# Changing a nanobody against a MIP18 family-like protein

The target is a MIP18 family-like domain-containing protein from Chloroflexota.

Target sequence: MKTQLKERKMDEQKVIQALSQVEHPEIGSTLVDLGMVKDIQVEGDHVSLKLVLPMLGIPPAIRDYMINSLQQAVADQGVKVQVALAEMTPQERQRFFMMEQQNWKG

Starting nanobody (the binder, numbered sequentially): QVQLVESGGGLVQAGDSLRLACAASGITSYIRMMGWFRQAPGKEREYIARILTANGKTYYADSVKGRYTISRDNAKNTAYLQMNSLKPEDTANYYCAAANFLLSPPFFEESAYWGQGTQVTVSS

In silico complex, binder last:
């Protein structure tokens, strides 16, 4: 019982860590640090999260790149990523633009 | 929502200079960068340069670095491409592009508002 629970927590931590290291394709920062990935919940063989966008109309190519990067980050652990889209609050968007300005790769 | 109109193309001799302009109109307050691409006959469209509206920082394709200069007049919502030491291989249709996001060239090409293009022909 304790050993199995401890192993499940370690596997969950590995999934969360892998997802937390995924970087934005254009910005030298992680999606988590940008406020773009929130509410990571590991549920058996899948994980749910919110992909939080700074505004409507983000280019589909960039959105799809981020979703694929998140799935690839945990593909070797046999976990499927379920993504819900959300929009940033004005405060979150302001912080996002500040970080974008500082870290955009060019 | 955004309209781009290029001007300044024409026929020039090798070694000449030419200045292209791209005027943006419509809902321009969201434009975060402007740039230029070109397409020679029978070739794929090629990235040339970008300029950021917020701080004026510029980026160039290696093929034109040192010969081309992108600039912007914020008050006129107009980007310029100064082309020096023109060669016959610079012959192309030159397109202005603008985006509401900071984008590397592949994403910029996919997501931009586009002008109609202006032809530059460089004779040998």
């Amino acid at each position: 019982m304790k050993t199995q629970l401890k192993e499940r927590k370690m596997d969950e931590q590995k999934v969360i860590q892998a997802l937390s290291q995924v970087e934005h394709p254009e910005i030298g920062s992680t999606l988590v640090d940008l406020g773009m990935v929130k509410d990571i919940q590991v549920e058996g063989d899948h994980v749910s999260l919110k992909l939080v966008l700074p505004m409507l109309g983000i280019p589909p190519a960039i959105r799809d790149y981020m979703i694929n990067s998140l799935q690839q980050a945990v593909a070797d652990q046999g976990v499927k990523v379920q993504v819900a889209l959300a929009e940033m609050t004005p405060q979150e968007r302001q912080r996002f633009f500040m970080m974008e300005q500082q870290n955009w790769k060019g | 929502q955004v309209q781009l109109v290029e001007s300044g193309g024409g026929l020039v001799q090798a070694g000449d200079s030419l200045r292209l302009a791209c005027a943006a109109s419509g809902i321009t307050s969201y434009i975060r960068m402007m740039g230029w691409f070109r397409q020679a006959p029978g070739k794929e469209r090629e990235y040339i340069a970008r300029i950021l509206t917020a701080n004026g920082k510029t980026y160039y394709a290696d093929s034109v670095k040192g010969r081309y200069t992108i600039s912007r007049d914020n008050a006129k919502n107009t980007a310029y491409l100064q082309m020096n030491s023109l060669k016959p291989e610079d012959t192309a249709n030159y397109y202005c592009a603008a985006a509401n996001f900071l984008l590397s060239p592949p994403f910029f090409e996919e997501s931009a508002y586009w002008g109609q293009g202006t032809q530059v022909t460089v004779s040998s």

Every structure and effect on binding described here comes from computation rather than experiment.

## Candidate 1

What does S104→K in the binder's CDR3 do?

Result: Computed binding goes down sharply. S104 makes two hydrogen bonds to target E26, one through its own backbone. Although lysine's charge complements glutamate, no reliable bound structure emerges.

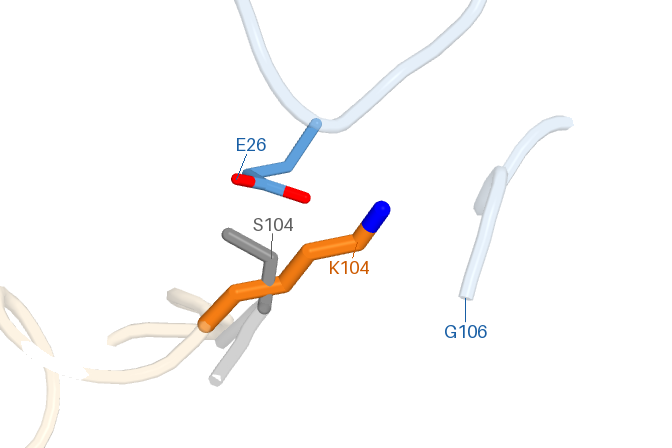
S104→K beside target E26 and G106, with the old side chain gray, the new one orange and target residues blue. Each close-up shows one of several predicted models, with close polar atoms joined by dashes; a bond that most other predictions lack is treated as absent in the text.

## Candidate 2

How does the binder fare with R32→Y in CDR1 and N55→G in CDR2?

Result: The pair is expected to hurt greatly. R32 rests against target F97 and forms a salt bridge with target E100, while binder N55 only grazes target Q101. The new placement is uncertain, but losing the salt bridge is a plausible cause.

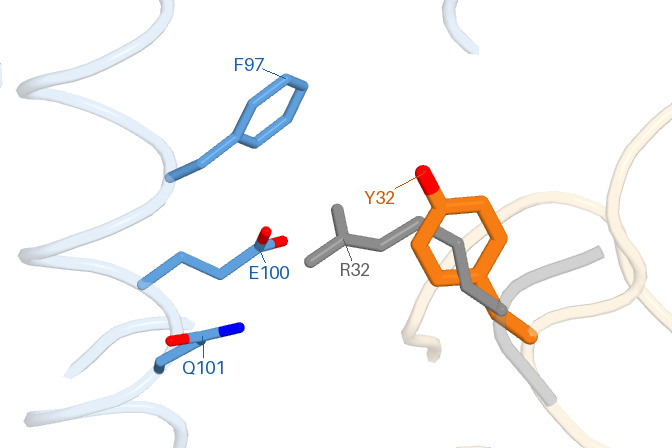
R32→Y near target F97, E100 and Q101.

## Candidate 3

What follows from A54→L in CDR2 with S104→H?

Result: Computed binding drops steeply, with no dependable model of the complex. Binder A54 hardly reaches target Q101, so disturbing serine's bonds to target E26 seems the likelier cause.

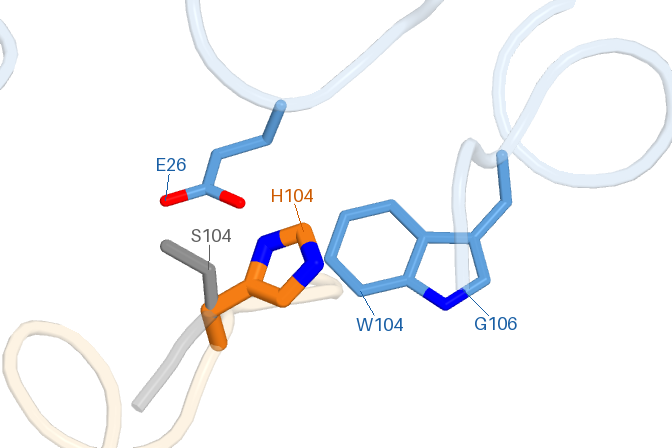
S104→H with target E26, W104 and G106.

## Candidate 4

Does S111→D in CDR3 make a difference?

Result: Computed binding stays about level, and the change is not kept. Both serine and aspartate lie against target P59, and the added charge finds no new partner.

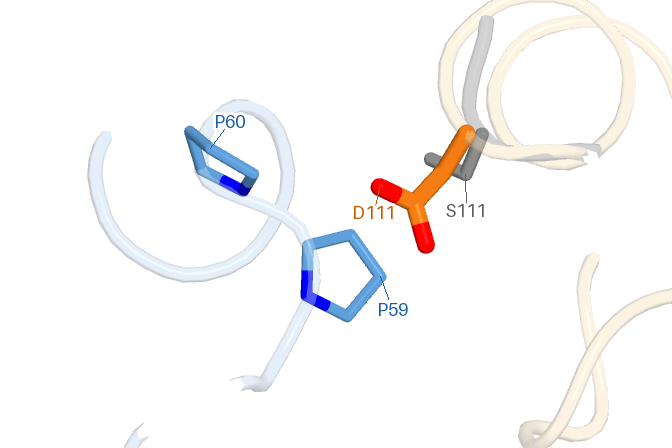
S111→D beside target P59 and P60.

## Candidate 5

What happens with S104→Y and E110→L, both in CDR3?

Result: They are expected to hurt badly, and the binder cannot be placed reliably. E110 only brushes target A61, so suspicion again falls on replacing the serine that bonds to target E26.

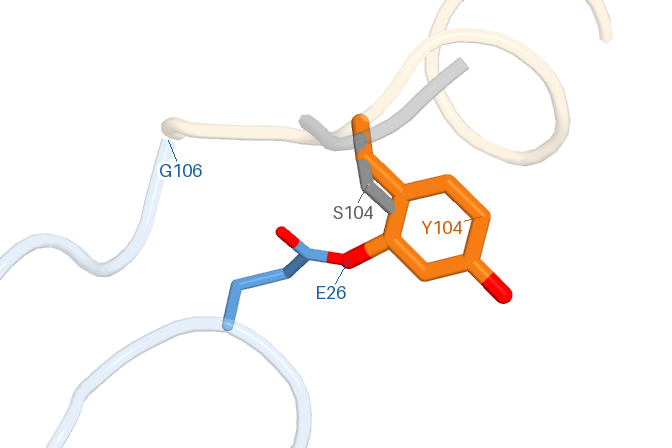
S104→Y near target E26 and G106.

## Candidate 6

What is the effect of N55→D with F107→A in CDR3?

Result: Computed binding goes far down, leaving no trustworthy structure. Binder N55 is peripheral, whereas F107 nestles against target P25, E26, A61 and I62. Alanine probably cannot fill the space the ring leaves.

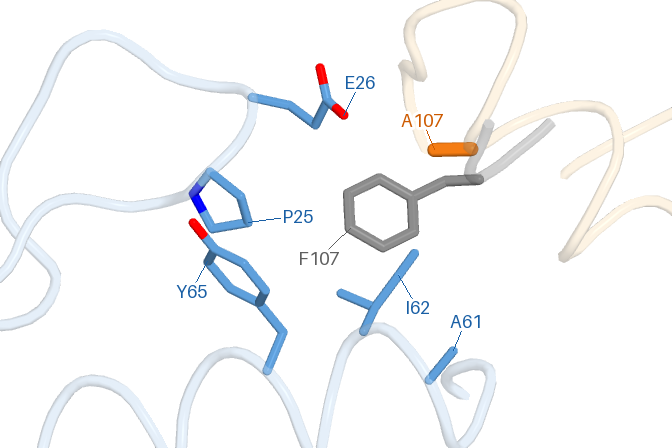
F107→A among target P25, E26, A61, I62 and Y65.

## Candidate 7

How do L103→M and E110→G in CDR3 fare?

Result: This pair is expected to hurt severely. L103 makes a hydrophobic contact with target I62, while E110 sits at the interface's edge. Both replacements add flexibility, which may unsettle the loop, but the new structure is too uncertain to tell.

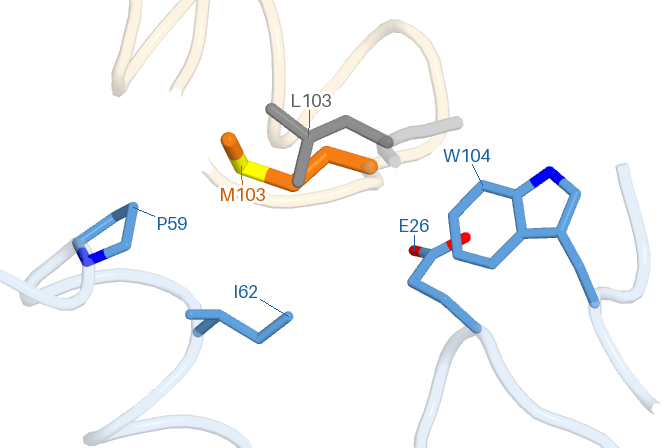
L103→M with target E26, P59, I62 and W104.

## Candidate 8

What comes of R50→Y in CDR2 with F101→M in CDR3?

Result: Computed binding goes up, and this replaces the starting nanobody as the best design so far. Binder position 50 trades a hydrogen bond to the target G106 backbone for one to target W104. M101 keeps phenylalanine's contacts with target M55, G57 and I58, but not P59.

Binder L52 also loses its contact with target W104, L102 its backbone hydrogen bond to that residue, and S111 its contact with target P59. The contacts do not readily explain the gain, and neither change can take sole credit.

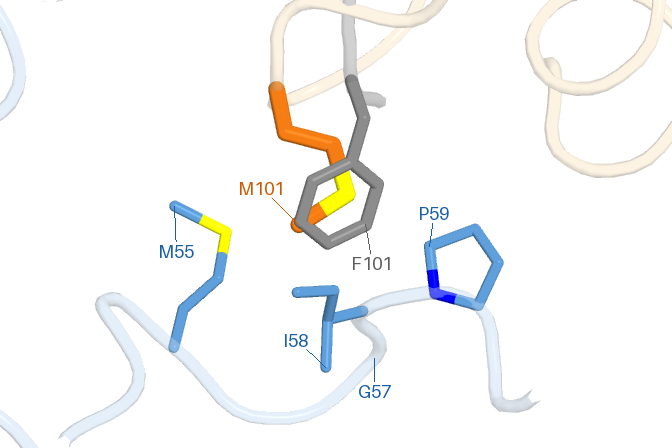
F101→M beside target M55, G57, I58 and P59.

## Candidate 9

With Y50 and M101 in place, what does S104→K do?

Result: Computed binding goes down. Lysine keeps the backbone hydrogen bond to target E26 and lies along target E26, W104 and G106. That packing apparently does not repay the loss of serine's other hydrogen bond.

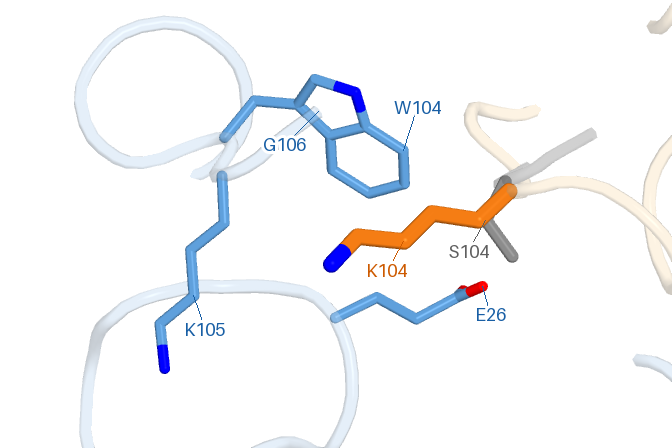
S104→K among target E26, W104, K105 and G106.

## Candidate 10

What if M101→G removes that binder side chain?

Result: The change is expected to hurt greatly. Methionine covers target M55, G57 and I58, whereas glycine holds no lasting contact. Binder S104 gains some packing against target E26, but position 101 seems to need a hydrophobic side chain.

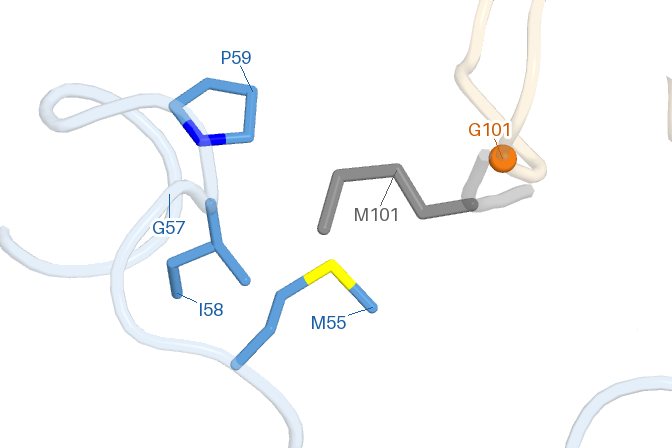
M101→G near target M55, G57, I58 and P59.

## Candidate 11

How does the reversal Y50→R fare alongside S104→R?

Result: The pair is expected to help, and both changes enter the best design so far. R50 exchanges tyrosine's hydrogen bond to target W104 for the original one to the target G106 backbone. R104 keeps the backbone bond to target E26 and replaces serine's other bond with a salt bridge. It also hydrogen-bonds to the target P25 backbone and lies against target E26, K105 and G106, despite K105's like charge.

Elsewhere, binder L52 regains target W104, N100 bonds to the target G57 backbone, M101 shifts from target M55 and I58 to I62, and L103 leaves target P59. Arginine's branched tip can donate several hydrogen bonds across a wider span than lysine's, which may suit this site, though its effect is not isolated.

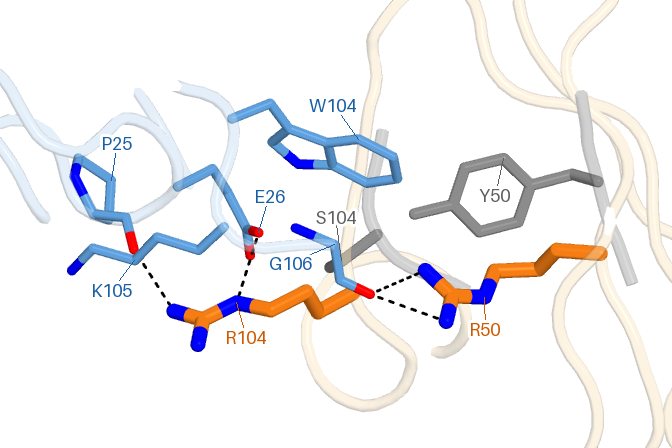
S104→R and Y50→R with target P25, E26, W104, K105 and G106.

## Candidate 12

What does L102→P in CDR3 do?

Result: Computed binding rises, so proline is carried forward. Like leucine, it sits against target E100 and W104, though it lacks leucine's backbone hydrogen bond to that tryptophan. No new contact explains the gain; proline may stiffen the loop in a suitable shape.

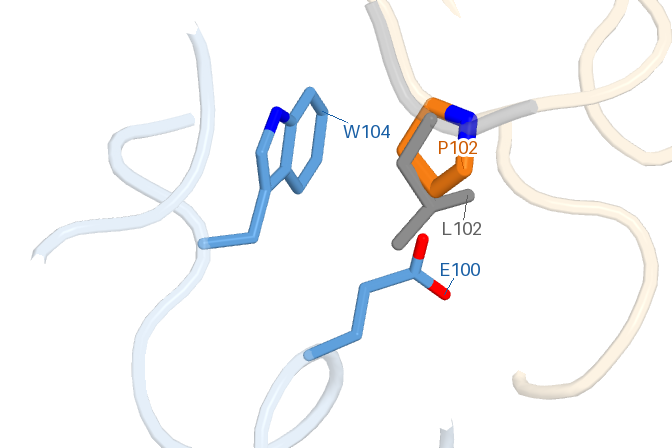
L102→P beside target E100 and W104.

## Candidate 13

Does Y59→R in CDR2 make a difference?

Result: Computed binding is essentially unchanged, and tyrosine stays. Y59 leans on target W104 and G106, while arginine only skims G106. Binder R50 loses its bond to target G106, but new packing of R50 against target W104 and binder Y30 against target M55 may compensate.

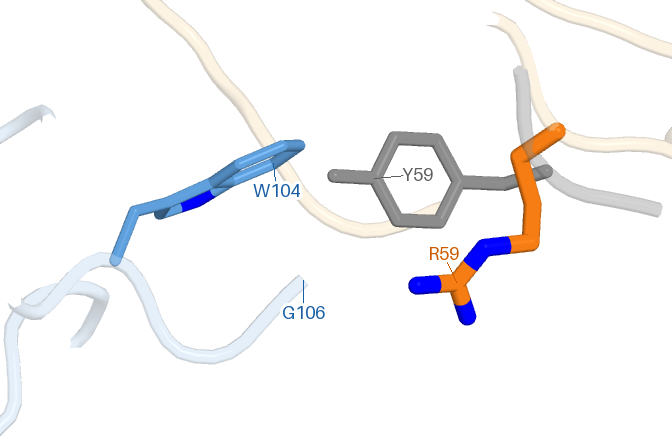
Y59→R near target W104 and G106.

## Candidate 14

What happens when the binder takes R32→F and L103→V?

Result: Computed binding falls a long way, and no convincing complex forms. Phenylalanine cannot make R32's salt bridge to target E100, and valine may be too short for leucine's contacts with target E26 and I62. Either could be responsible.

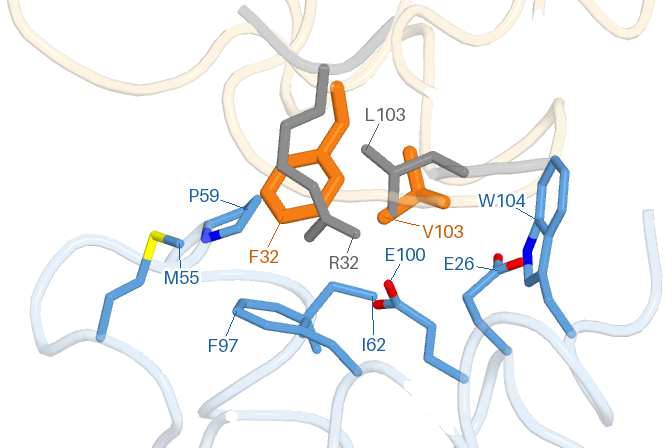
R32→F and L103→V overlaid on the earlier design's pose, near target E26, I62, F97 and E100.

## Candidate 15

How do N100→Q and L103→I in CDR3 fare?

Result: They are expected to hurt substantially. Glutamine touches target G57 but loses asparagine's hydrogen bond to its backbone. Isoleucine gives up leucine's packing against target E26 and I62 and only grazes target E26, P59 and W104. Although binder M101 gains target E26 and binder R104 gains target W104, exact length and branching appear to matter more.

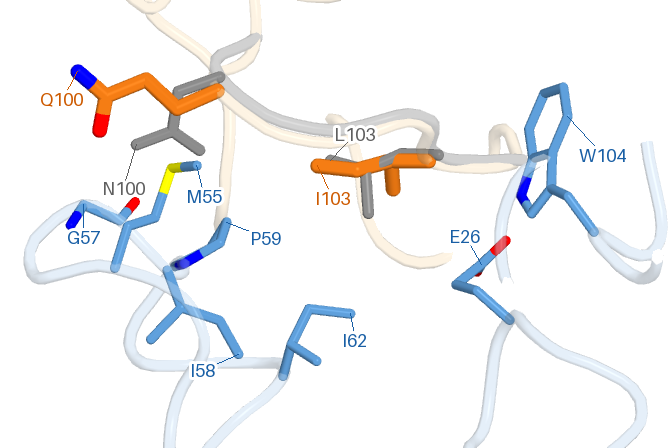
L103→I and N100→Q with target E26, G57, P59, I62 and W104.

## Candidate 16

What follows from pairing R32→Y with F107→T in the binder?

Result: Computed binding goes down heavily, and the placement becomes uncertain. The likely costs are R32's salt bridge and F107's broad contact with target P25, E26, A61, I62 and Y65.

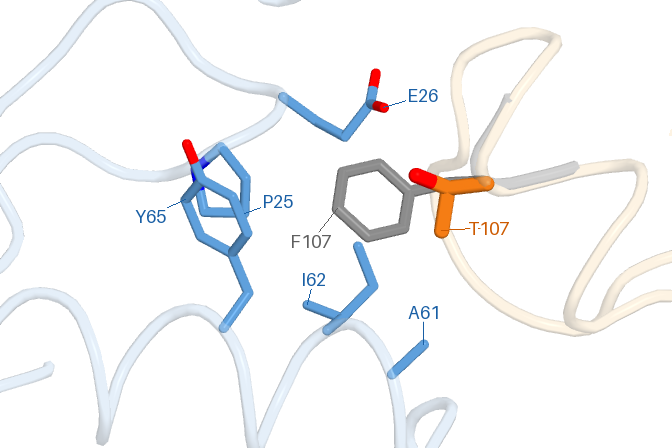
F107→T overlaid on the earlier design's pose, among target P25, E26, A61, I62 and Y65.

## Candidate 17

What does the binder change R32→S do alone?

Result: It is expected to hurt greatly, with no reliable bound structure. This isolates the importance of R32: serine is probably too short to reach target F97, and it has no charge to pair with target E100.

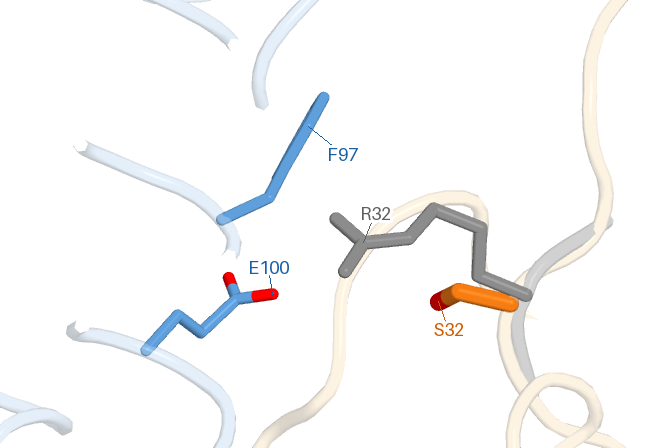
R32→S overlaid on the earlier design's pose, beside target F97 and E100.

## Candidate 18

How does the binder respond to Y59→E with R104→K?

Result: Computed binding drops sharply, leaving the complex poorly defined. Glutamate removes the ring that meets target W104 and G106. Lysine keeps arginine's charge but probably not its bonding network with target P25 and E26. The two effects cannot be separated.

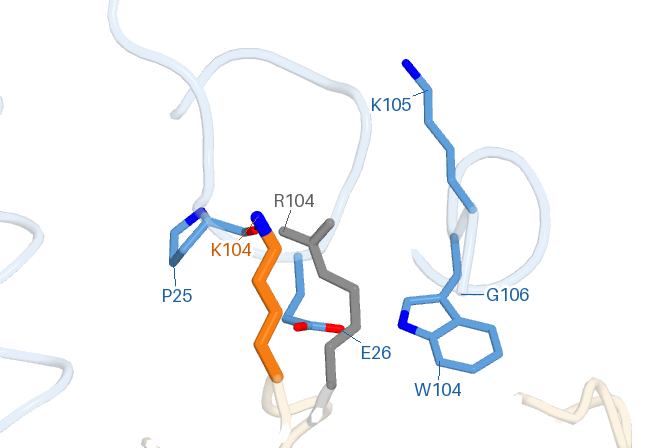
R104→K among target P25, E26, W104, K105 and G106.

## What the target wants from a binder

The best design overall is candidate 12, which carries F101→M, L102→P and S104→R. Its computed binding is far above that of the starting nanobody.

Final sequence: QVQLVESGGGLVQAGDSLRLACAASGITSYIRMMGWFRQAPGKEREYIARILTANGKTYYADSVKGRYTISRDNAKNTAYLQMNSLKPEDTANYYCAAANMPLRPPFFEESAYWGQGTQVTVSS

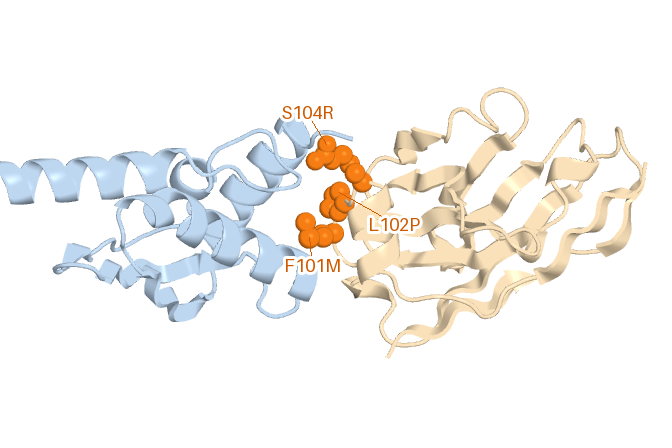
The final complex, with the target pale blue, the binder pale orange and side chains that differ from the start as orange spheres.

The predictions favor two binder arginines: R32 against target F97 and E100, and R104 against target P25 and E26. They also favor a hydrophobic CDR3 surface, with M101, L103 and aromatic F107 gathered around target I62, and P102 against target E100 and W104. Binder N100 and R50 supply hydrogen bonds to the target backbone at G57 and G106, while L52 and Y59 rest on target W104.

Binder positions 59 and 111 look more forgiving, tolerating arginine and aspartate respectively. The predictions disfavor replacing R32, stripping the side chain from position 101, or putting lysine at 104. On the weaker evidence of paired changes, they also disfavor aromatic residues at 104, small ones at 107, and even close substitutes for L103.